# Side-chain changes in an antibody Fv designed against a sigma factor

The target was a sigma-70 family RNA polymerase sigma factor from an unclassified Janthinobacterium.

Target sequence: MDLVREDSPEEICSAMETGMEVVRFVANLSPPLKKALLLREEEGMSYDEIAIKMECPMGTVRSRIHRARAEIRKILEKDQ

Starting heavy chain (HC) and light chain (LC), each numbered sequentially: VH: QVQLVQSGAEVKKPGSSVKVSCKASGYTFTHYHIHWVRQAPGQGLEWMGWIYPSSGTTQYNEKFKGRVTITADKSTSTAYMELSSLRSEDTAVYYCARGLFYPDYWGQGTTVTVSS VL: DIQMTQSPSSLSASVGDRVTITCKASQNVIDYVAWYQQKPGKAPKSLISSASILKSGVPSRFSGSGSGTDFTLTISSLQPEDFATYFCQQYDERPYTFGQGTKVEIK

In silico complex, binder last:
Amino acid sequence: MDLVREDSPEEICSAMETGMEVVRFVANLSPPLKKALLLREEEGMSYDEIAIKMECPMGTVRSRIHRARAEIRKILEKDQ
Amino acid sequence: QVQLVQSGAEVKKPGSSVKVSCKASGYTFTHYHIHWVRQAPGQGLEWMGWIYPSSGTTQYNEKFKGRVTITADKSTSTAYMELSSLRSEDTAVYYCARGLFYPDYWGQGTTVTVSS
Amino acid sequence: DIQMTQSPSSLSASVGDRVTITCKASQNVIDYVAWYQQKPGKAPKSLISSASILKSGVPSRFSGSGSGTDFTLTISSLQPEDFATYFCQQYDERPYTFGQGTKVEIK
């Protein structure tokens, strides 16, 4: 249960900081993880399309995206 | 706090279109997807699509392809969903939701009633 | 499309009961499952992502488990505010799909 008032400046700043932390984290991902993630989340490609574009097996695509998403989830849900 | 405020209820005739707005606040609008999900009376939830406001990229549920258009206005932090060629089966509550991989914060919903 | 099948469709329980809701995906979705709570006339509220990760502010009596095709939401000690409809959702492949819902009612 969140007992902090909904409109506090600290809550607004914290939500904006979380989004920026994710952006910075993505910018610093290793090239294969970053490319797979951005093709999925920014360009909206299917796993098949990403596999073709990156010239790698679909299992590798899914693994790269899963690892990248897991790290981002930690940022989104930190303090849990 | 993250907040998504949707436009008011609509009553529409079959064959017309509806455009629902979703004003986001409390976070950086371009950092997350906006999803659209609908719920017919007494029914479950149905994902319609998302937009990534930073790029304008959209993805749609093929069920609605050709009838749904999702857009975003970065200057007002507002997303829109337009559904055309309305049928009585389109009567539902339409939700927008923020999320990076899945809907996590939801708007209050917009009731659209399609009746002749 | 990936089908998400919830069991049961409804259940009756008393305050303090342990409640278990299951969700089966028609194909392997790894851990890309979220759970939602919805009360009448309200928007869904996110409870869990990645099959088992509680969203901030969700009471610890809620837990999720599973991977692959079989997923479970557990409420360890049901409270009066937990009487609601619960949905699972996969976000592995588009279109993202929801289970049909499980209504948890007062016994």

All structures were predicted, and every effect on binding was computed from those models rather than measured.

## HC D104->E + LC I30->M

When introduced into the starting binder, HC D104->E + LC I30->M improved predicted binding. In CDR-L1, isoleucine had rested against target H66, and the longer, more flexible methionine reached target R62 as well. Neither acid at HC 104, in CDR-H3, made a lasting contact. Methionine's reach may have helped, but the changes were not tested separately. Both entered the working design.

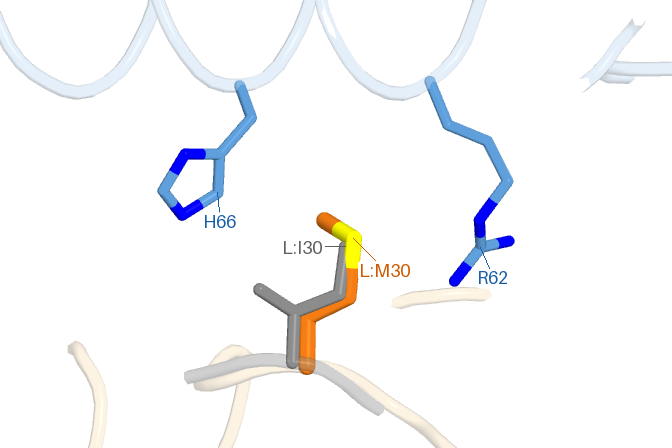
LC I30->M beside target R62 and H66, with the old side chain in gray, the new one in orange and target residues in blue. Only one of the repeated predictions is pictured each time, with dashes for its possible hydrogen bonds; only those that persist from model to model count as bonds in the text.

## HC H31->Y

HC H31->Y was a computed improvement on the working design. Histidine and tyrosine at this CDR-H1 position both lay against target G19, M20 and V23. Glycine leaves an exposed patch on a helix, which the larger tyrosine ring may have covered more fully. The change was kept.

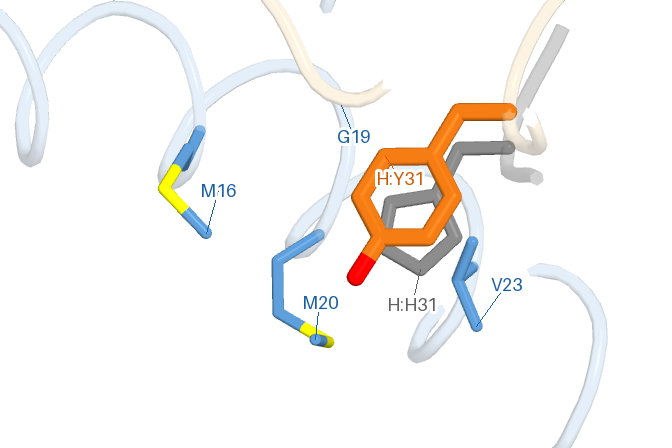
HC H31->Y with target M16, G19, M20 and V23.

## HC Y31->L + LC S50->Y

The variant HC Y31->L + LC S50->Y was predicted to underperform the working design by a wide margin. Leucine still met target G19, M20 and V23. In CDR-L2, the new tyrosine stayed against target R73 but exchanged serine's hydrogen bond to that residue for one to the backbone of target R69. LC S56 also gained contact with target Q80. Either losing the ring at HC 31 or adding bulk at LC 50 could have been responsible, and neither change was kept.

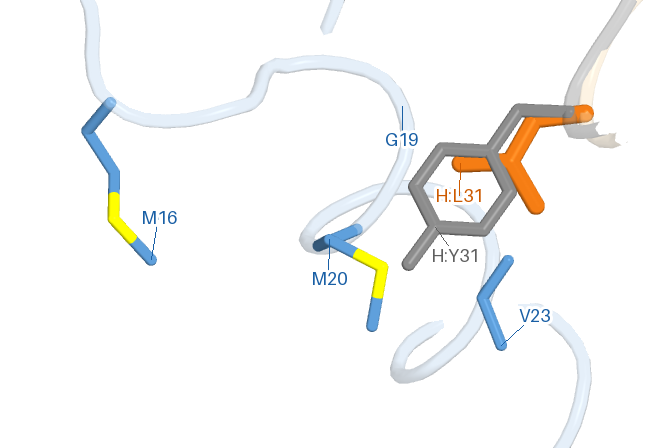
HC Y31->L with target M16, G19, M20 and V23.

## HC Y31->H + LC M30->I

With HC Y31->H + LC M30->I, engagement of the target was expected to be impaired. Both changes restored starting residues. Histidine kept tyrosine's neighbors, while isoleucine only grazed target R62 and H66, where methionine had packed. The result agreed with the earlier gain from tyrosine, although it did not isolate methionine's contribution. HC Y31 and LC M30 stayed.

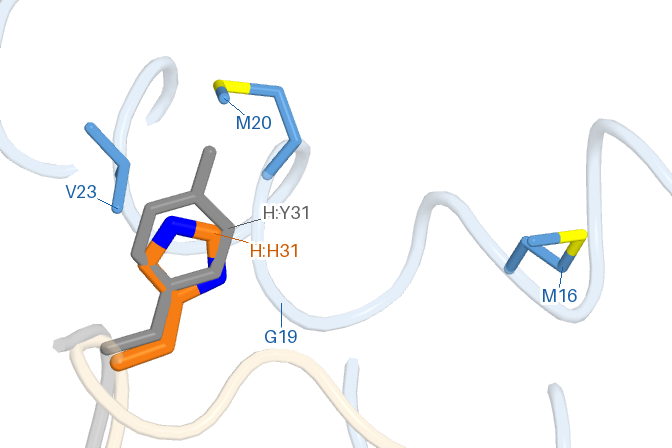
HC Y31->H with target M16, G19, M20 and V23.

## HC L100->I

HC L100->I weakened modelled binding. This CDR-H3 leucine had lightly brushed target V22, E41, I72 and L76, whereas isoleucine settled against V22 and L76. The contacts looked firmer and so did not explain the loss. Leucine was retained.

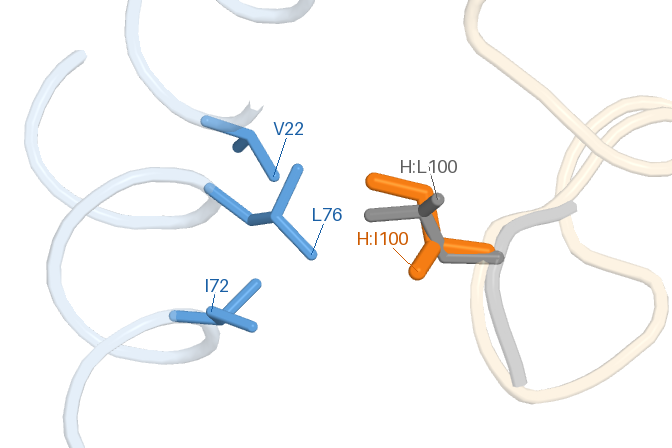
HC L100->I with target V22, I72 and L76.

## HC Y32->S + LC Y32->F

The pair HC Y32->S + LC Y32->F impaired predicted binding. Serine gave up the HC tyrosine's contact with target G19, and neighboring HC Y31 came away from target G19 and M20. The LC phenylalanine kept target H66 and R69 and added I65. New hydrogen bonds linked HC S55, LC N28 and LC Y91 to target E42, R62 and R69, respectively. A loosened CDR-H1 plausibly outweighed those gains, though the LC change could also have contributed. Both tyrosines stayed.

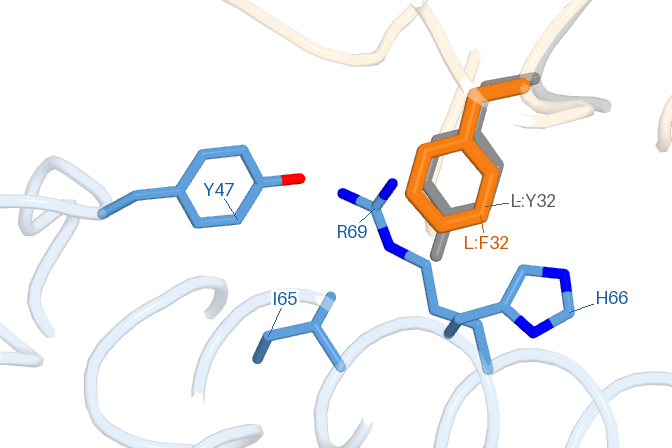
LC Y32->F with target Y47, I65, H66 and R69.

## LC D92->G

When introduced alone, LC D92->G severely impaired predicted binding. The CDR-L3 aspartate had formed a salt bridge with target R62 and a hydrogen bond with target Y47. Glycine preserved only the bond from its own backbone to target R40. The carboxylate therefore appeared important, although glycine may also have made the loop too flexible. The change was discarded.

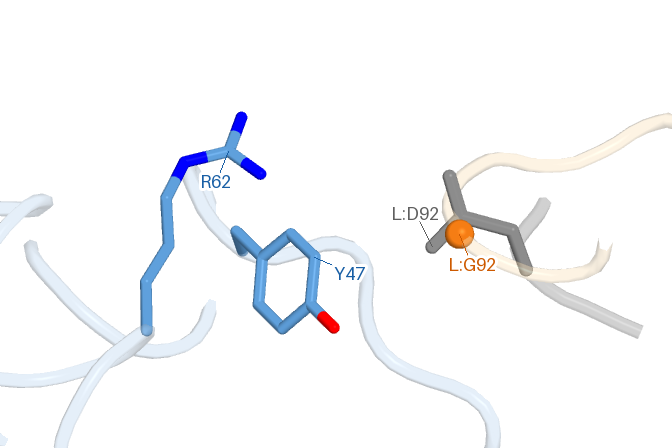
LC D92->G with target Y47 and R62.

## HC Y31->S

HC Y31->S was a computed step back from the working design. The small, polar serine lost tyrosine's packing against target G19, M20 and V23, and a contact gained between LC S56 and target Q80 did not compensate. This largely nonpolar patch seemed to need a broad side chain, and tyrosine remained.

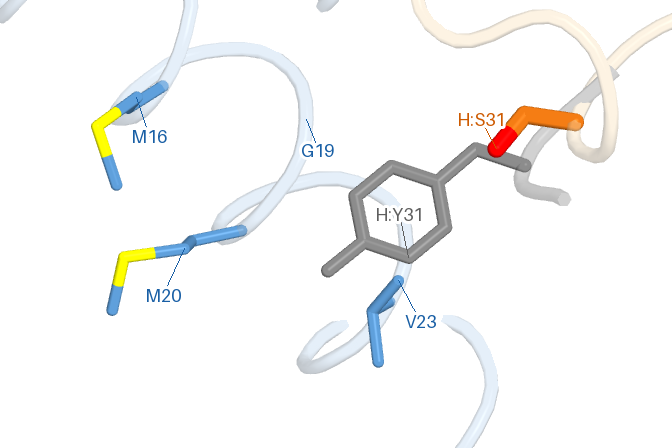
HC Y31->S with target M16, G19, M20 and V23.

## HC Y102->H

The variant HC Y102->H outperformed the working design in the predictions. The CDR-H3 tyrosine had made no persistent target contact, and histidine only skimmed target R73, but the contacts around that arginine were reorganized. HC E104 formed a salt bridge with it and LC S49 packed against it, while LC S50 lost its hydrogen bond and the like-charged LC K55 came close. The benefit was probably indirect, with the smaller ring perhaps letting the glutamate and arginine meet. HC H102 was carried forward.

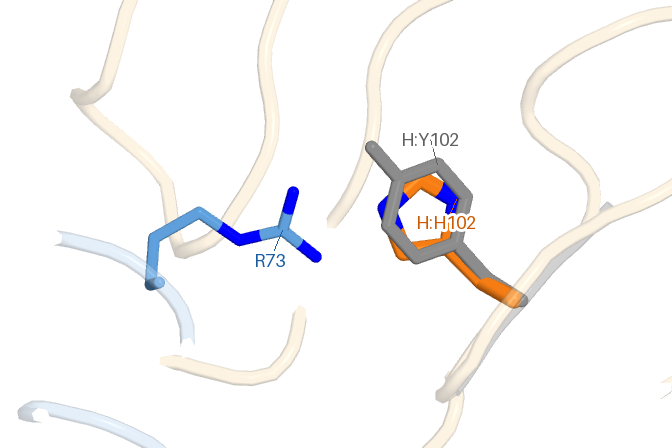
HC Y102->H with target R73.

## HC S55->A + LC E93->D

With HC S55->A + LC E93->D, engagement of the target was expected to be roughly preserved. Serine and alanine in CDR-H2 were both marginal to target E42. In CDR-L3, the shorter aspartate lost glutamate's salt bridge to target R62 and its packing against target Y47, making only slight contact with target R40. That bridge seemed dispensable, perhaps because LC D92 also paired with the arginine. Neither change was adopted.

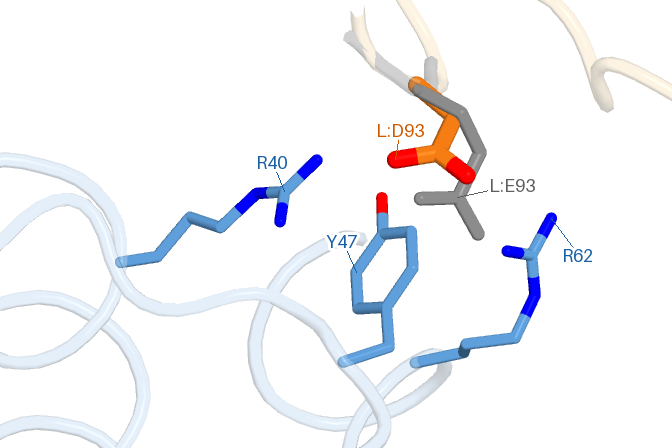
LC E93->D with target R40, Y47 and R62.

## HC Y31->D

HC Y31->D greatly weakened modelled binding. Tyrosine had by now covered target E17, G19, M20 and V23, of which aspartate retained only G19. Hydrogen bonds from HC T28 to target E17 and from HC Y32 to the backbone of target G19 also disappeared. A negative charge beside a nonpolar patch and a glutamate probably added to the cost of the lost packing. The change was rejected.

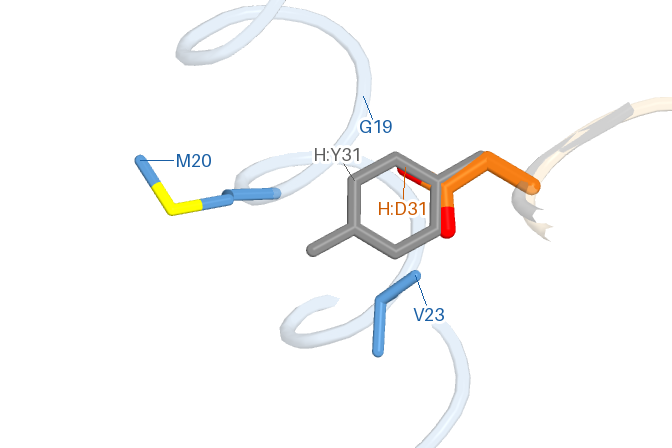
HC Y31->D with target G19, M20 and V23, the old binder superimposed on the new pose.

## HC E104->Y + LC D92->I

The pair HC E104->Y + LC D92->I sharply reduced predicted binding, and the binder adopted a different pose. HC E104 had bridged to target R73, despite lying near the like-charged target E77. Its replacement instead met target E42 and E43, hydrogen bonding to the latter. LC I92 held none of aspartate's links to target R40, Y47 and R62. Removing acids that paired with arginines may have unseated the binder, though the share of each was unknown. Both acids were retained.

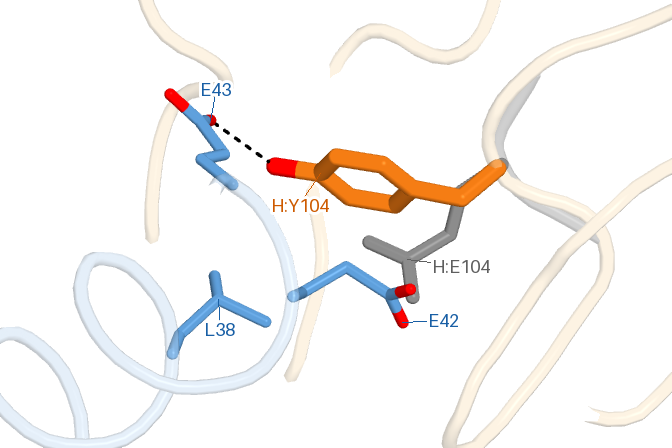
HC E104->Y with target L38, E42 and E43, the old binder superimposed on the new pose.

## LC L54->D

When introduced into the binder, LC L54->D had essentially no effect on predicted binding. Both residues at this CDR-L2 position had only glancing contact with target E77, so the added charge was probably too peripheral to matter. Leucine stayed.

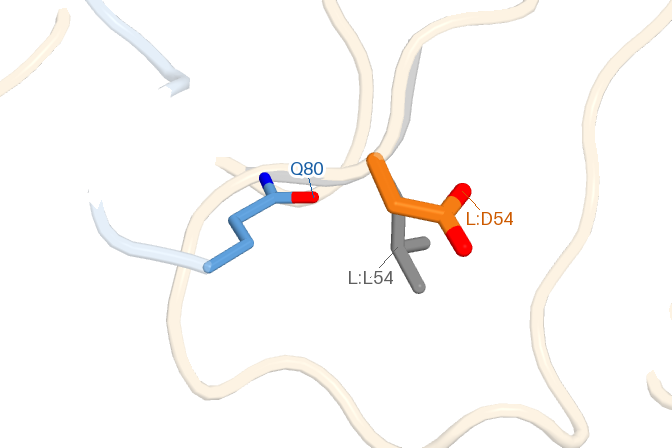
LC L54->D with target Q80.

## HC F101->M + LC Y96->H

HC F101->M + LC Y96->H was a large computed regression from the working design. The CDR-H3 phenylalanine had nestled among target E41, R69 and I72, whereas the CDR-L3 tyrosine had scarcely reached target R40. The variant could not be placed reliably on the target, leaving its contacts unknown. Loss of the rigid phenyl ring was a plausible cause, but LC Y96 may also have supported the loops. Neither change was kept.

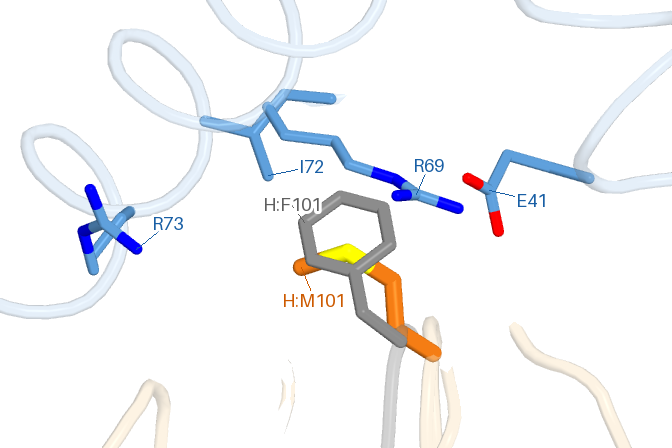
HC F101->M with target E41, R69, I72 and R73.

## HC Y31->G

The variant HC Y31->G fell short of the working design in the predictions. Without a side chain, the position no longer covered target E17, G19, M20 and V23. HC T28 and HC Y32 also lost their hydrogen bonds to that region, although HC S55 gained one to the backbone of target E42. The tyrosine, which was retained, apparently helped to seat its neighbors.

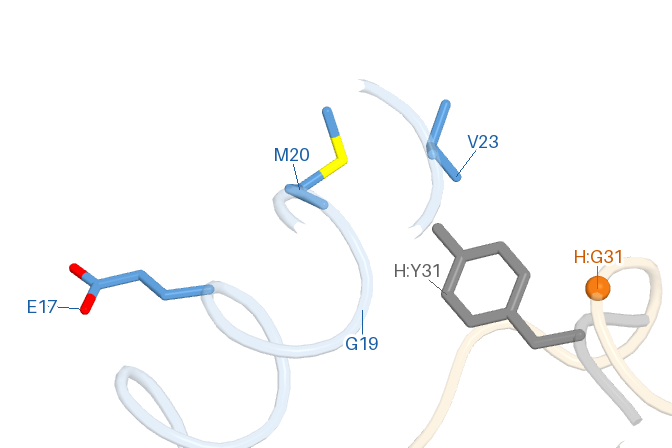
HC Y31->G with target E17, G19, M20 and V23.

## LC S56->A

With LC S56->A, binding was expected to remain about the same. Like serine, alanine at this CDR-L2 position lay against target Q80 and hydrogen bonded to target E77 through its own backbone. Neither interaction needed the hydroxyl, which likely explained the tolerance. The working design kept serine.

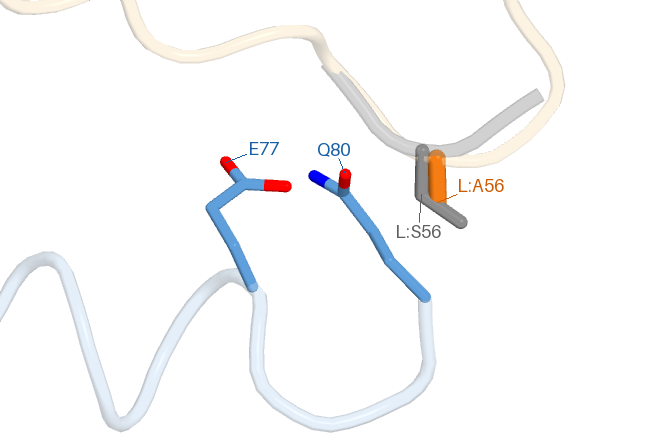
LC S56->A with target E77 and Q80.

## LC S50->P

LC S50->P weakened modelled binding. Proline pressed against target R73, which serine had only brushed, but adjacent LC S49 lost both its hydrogen bond and its packing with that arginine. Proline's constrained backbone may have displaced its neighbor. The change was dropped.

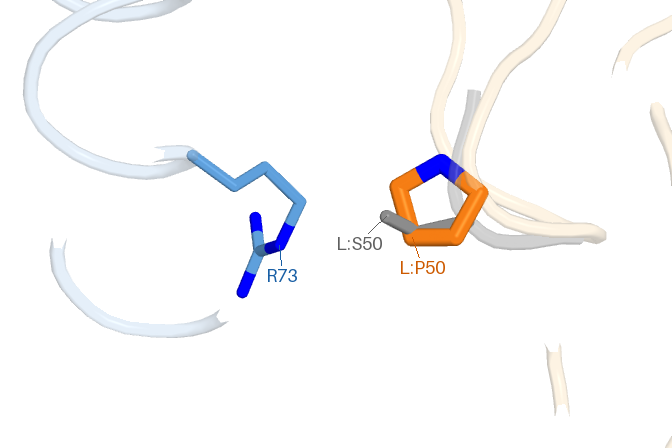
LC S50->P with target R73.

## LC S49->N

The framework change LC S49->N left predicted binding about where it was. Asparagine remained against target R73 but hydrogen bonded to target E77 instead of the arginine, apparently an even exchange. Serine was retained.

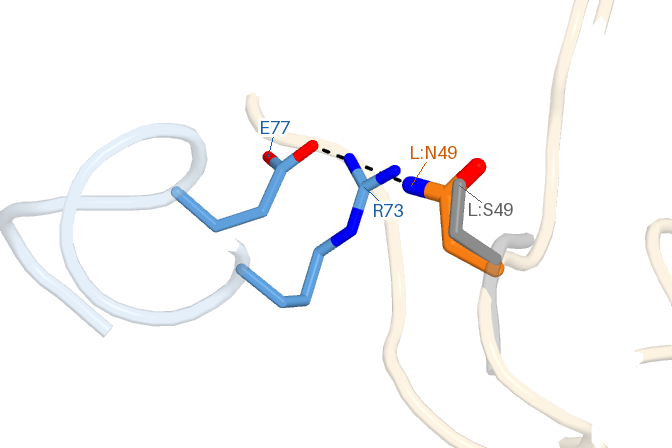
LC S49->N with target R73 and E77.

## HC H31->Y + HC Y102->H + HC D104->E + LC I30->M

The best design carried these four changes. Its interface was modelled with confidence, and its predicted binding was far better than that of the starting design.

Final sequences: VH: QVQLVQSGAEVKKPGSSVKVSCKASGYTFTYYHIHWVRQAPGQGLEWMGWIYPSSGTTQYNEKFKGRVTITADKSTSTAYMELSSLRSEDTAVYYCARGLFHPEYWGQGTTVTVSS VL: DIQMTQSPSSLSASVGDRVTITCKASQNVMDYVAWYQQKPGKAPKSLISSASILKSGVPSRFSGSGSGTDFTLTISSLQPEDFATYFCQQYDERPYTFGQGTKVEIK

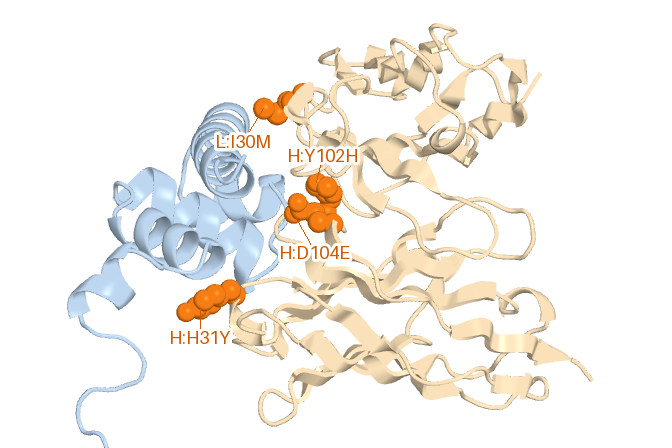
The whole final complex, with the target in pale blue, the binder in pale orange and side chains that differ from the start as orange spheres.

The predictions favored a broad aromatic side chain at HC 31 over target G19, M20 and V23, where tyrosine surpassed histidine, serine, glycine and especially aspartate. They also favored aspartate at LC 92 to engage target Y47 and R62, and leucine over isoleucine at HC 100. Around target R73, the preferred arrangement was histidine at HC 102 with a salt bridge from HC E104. Phenylalanine at HC 101, tyrosine at HC 32 and methionine at LC 30 appeared useful for packing, though that evidence came only from paired changes.

The changes tried at HC 55 and at LC 49, 54, 56 and 93 were tolerated without predicted gain. The models argued against small or acidic residues at HC 31, against removing the LC 92 carboxylate, and against proline, and possibly a bulky ring, at LC 50.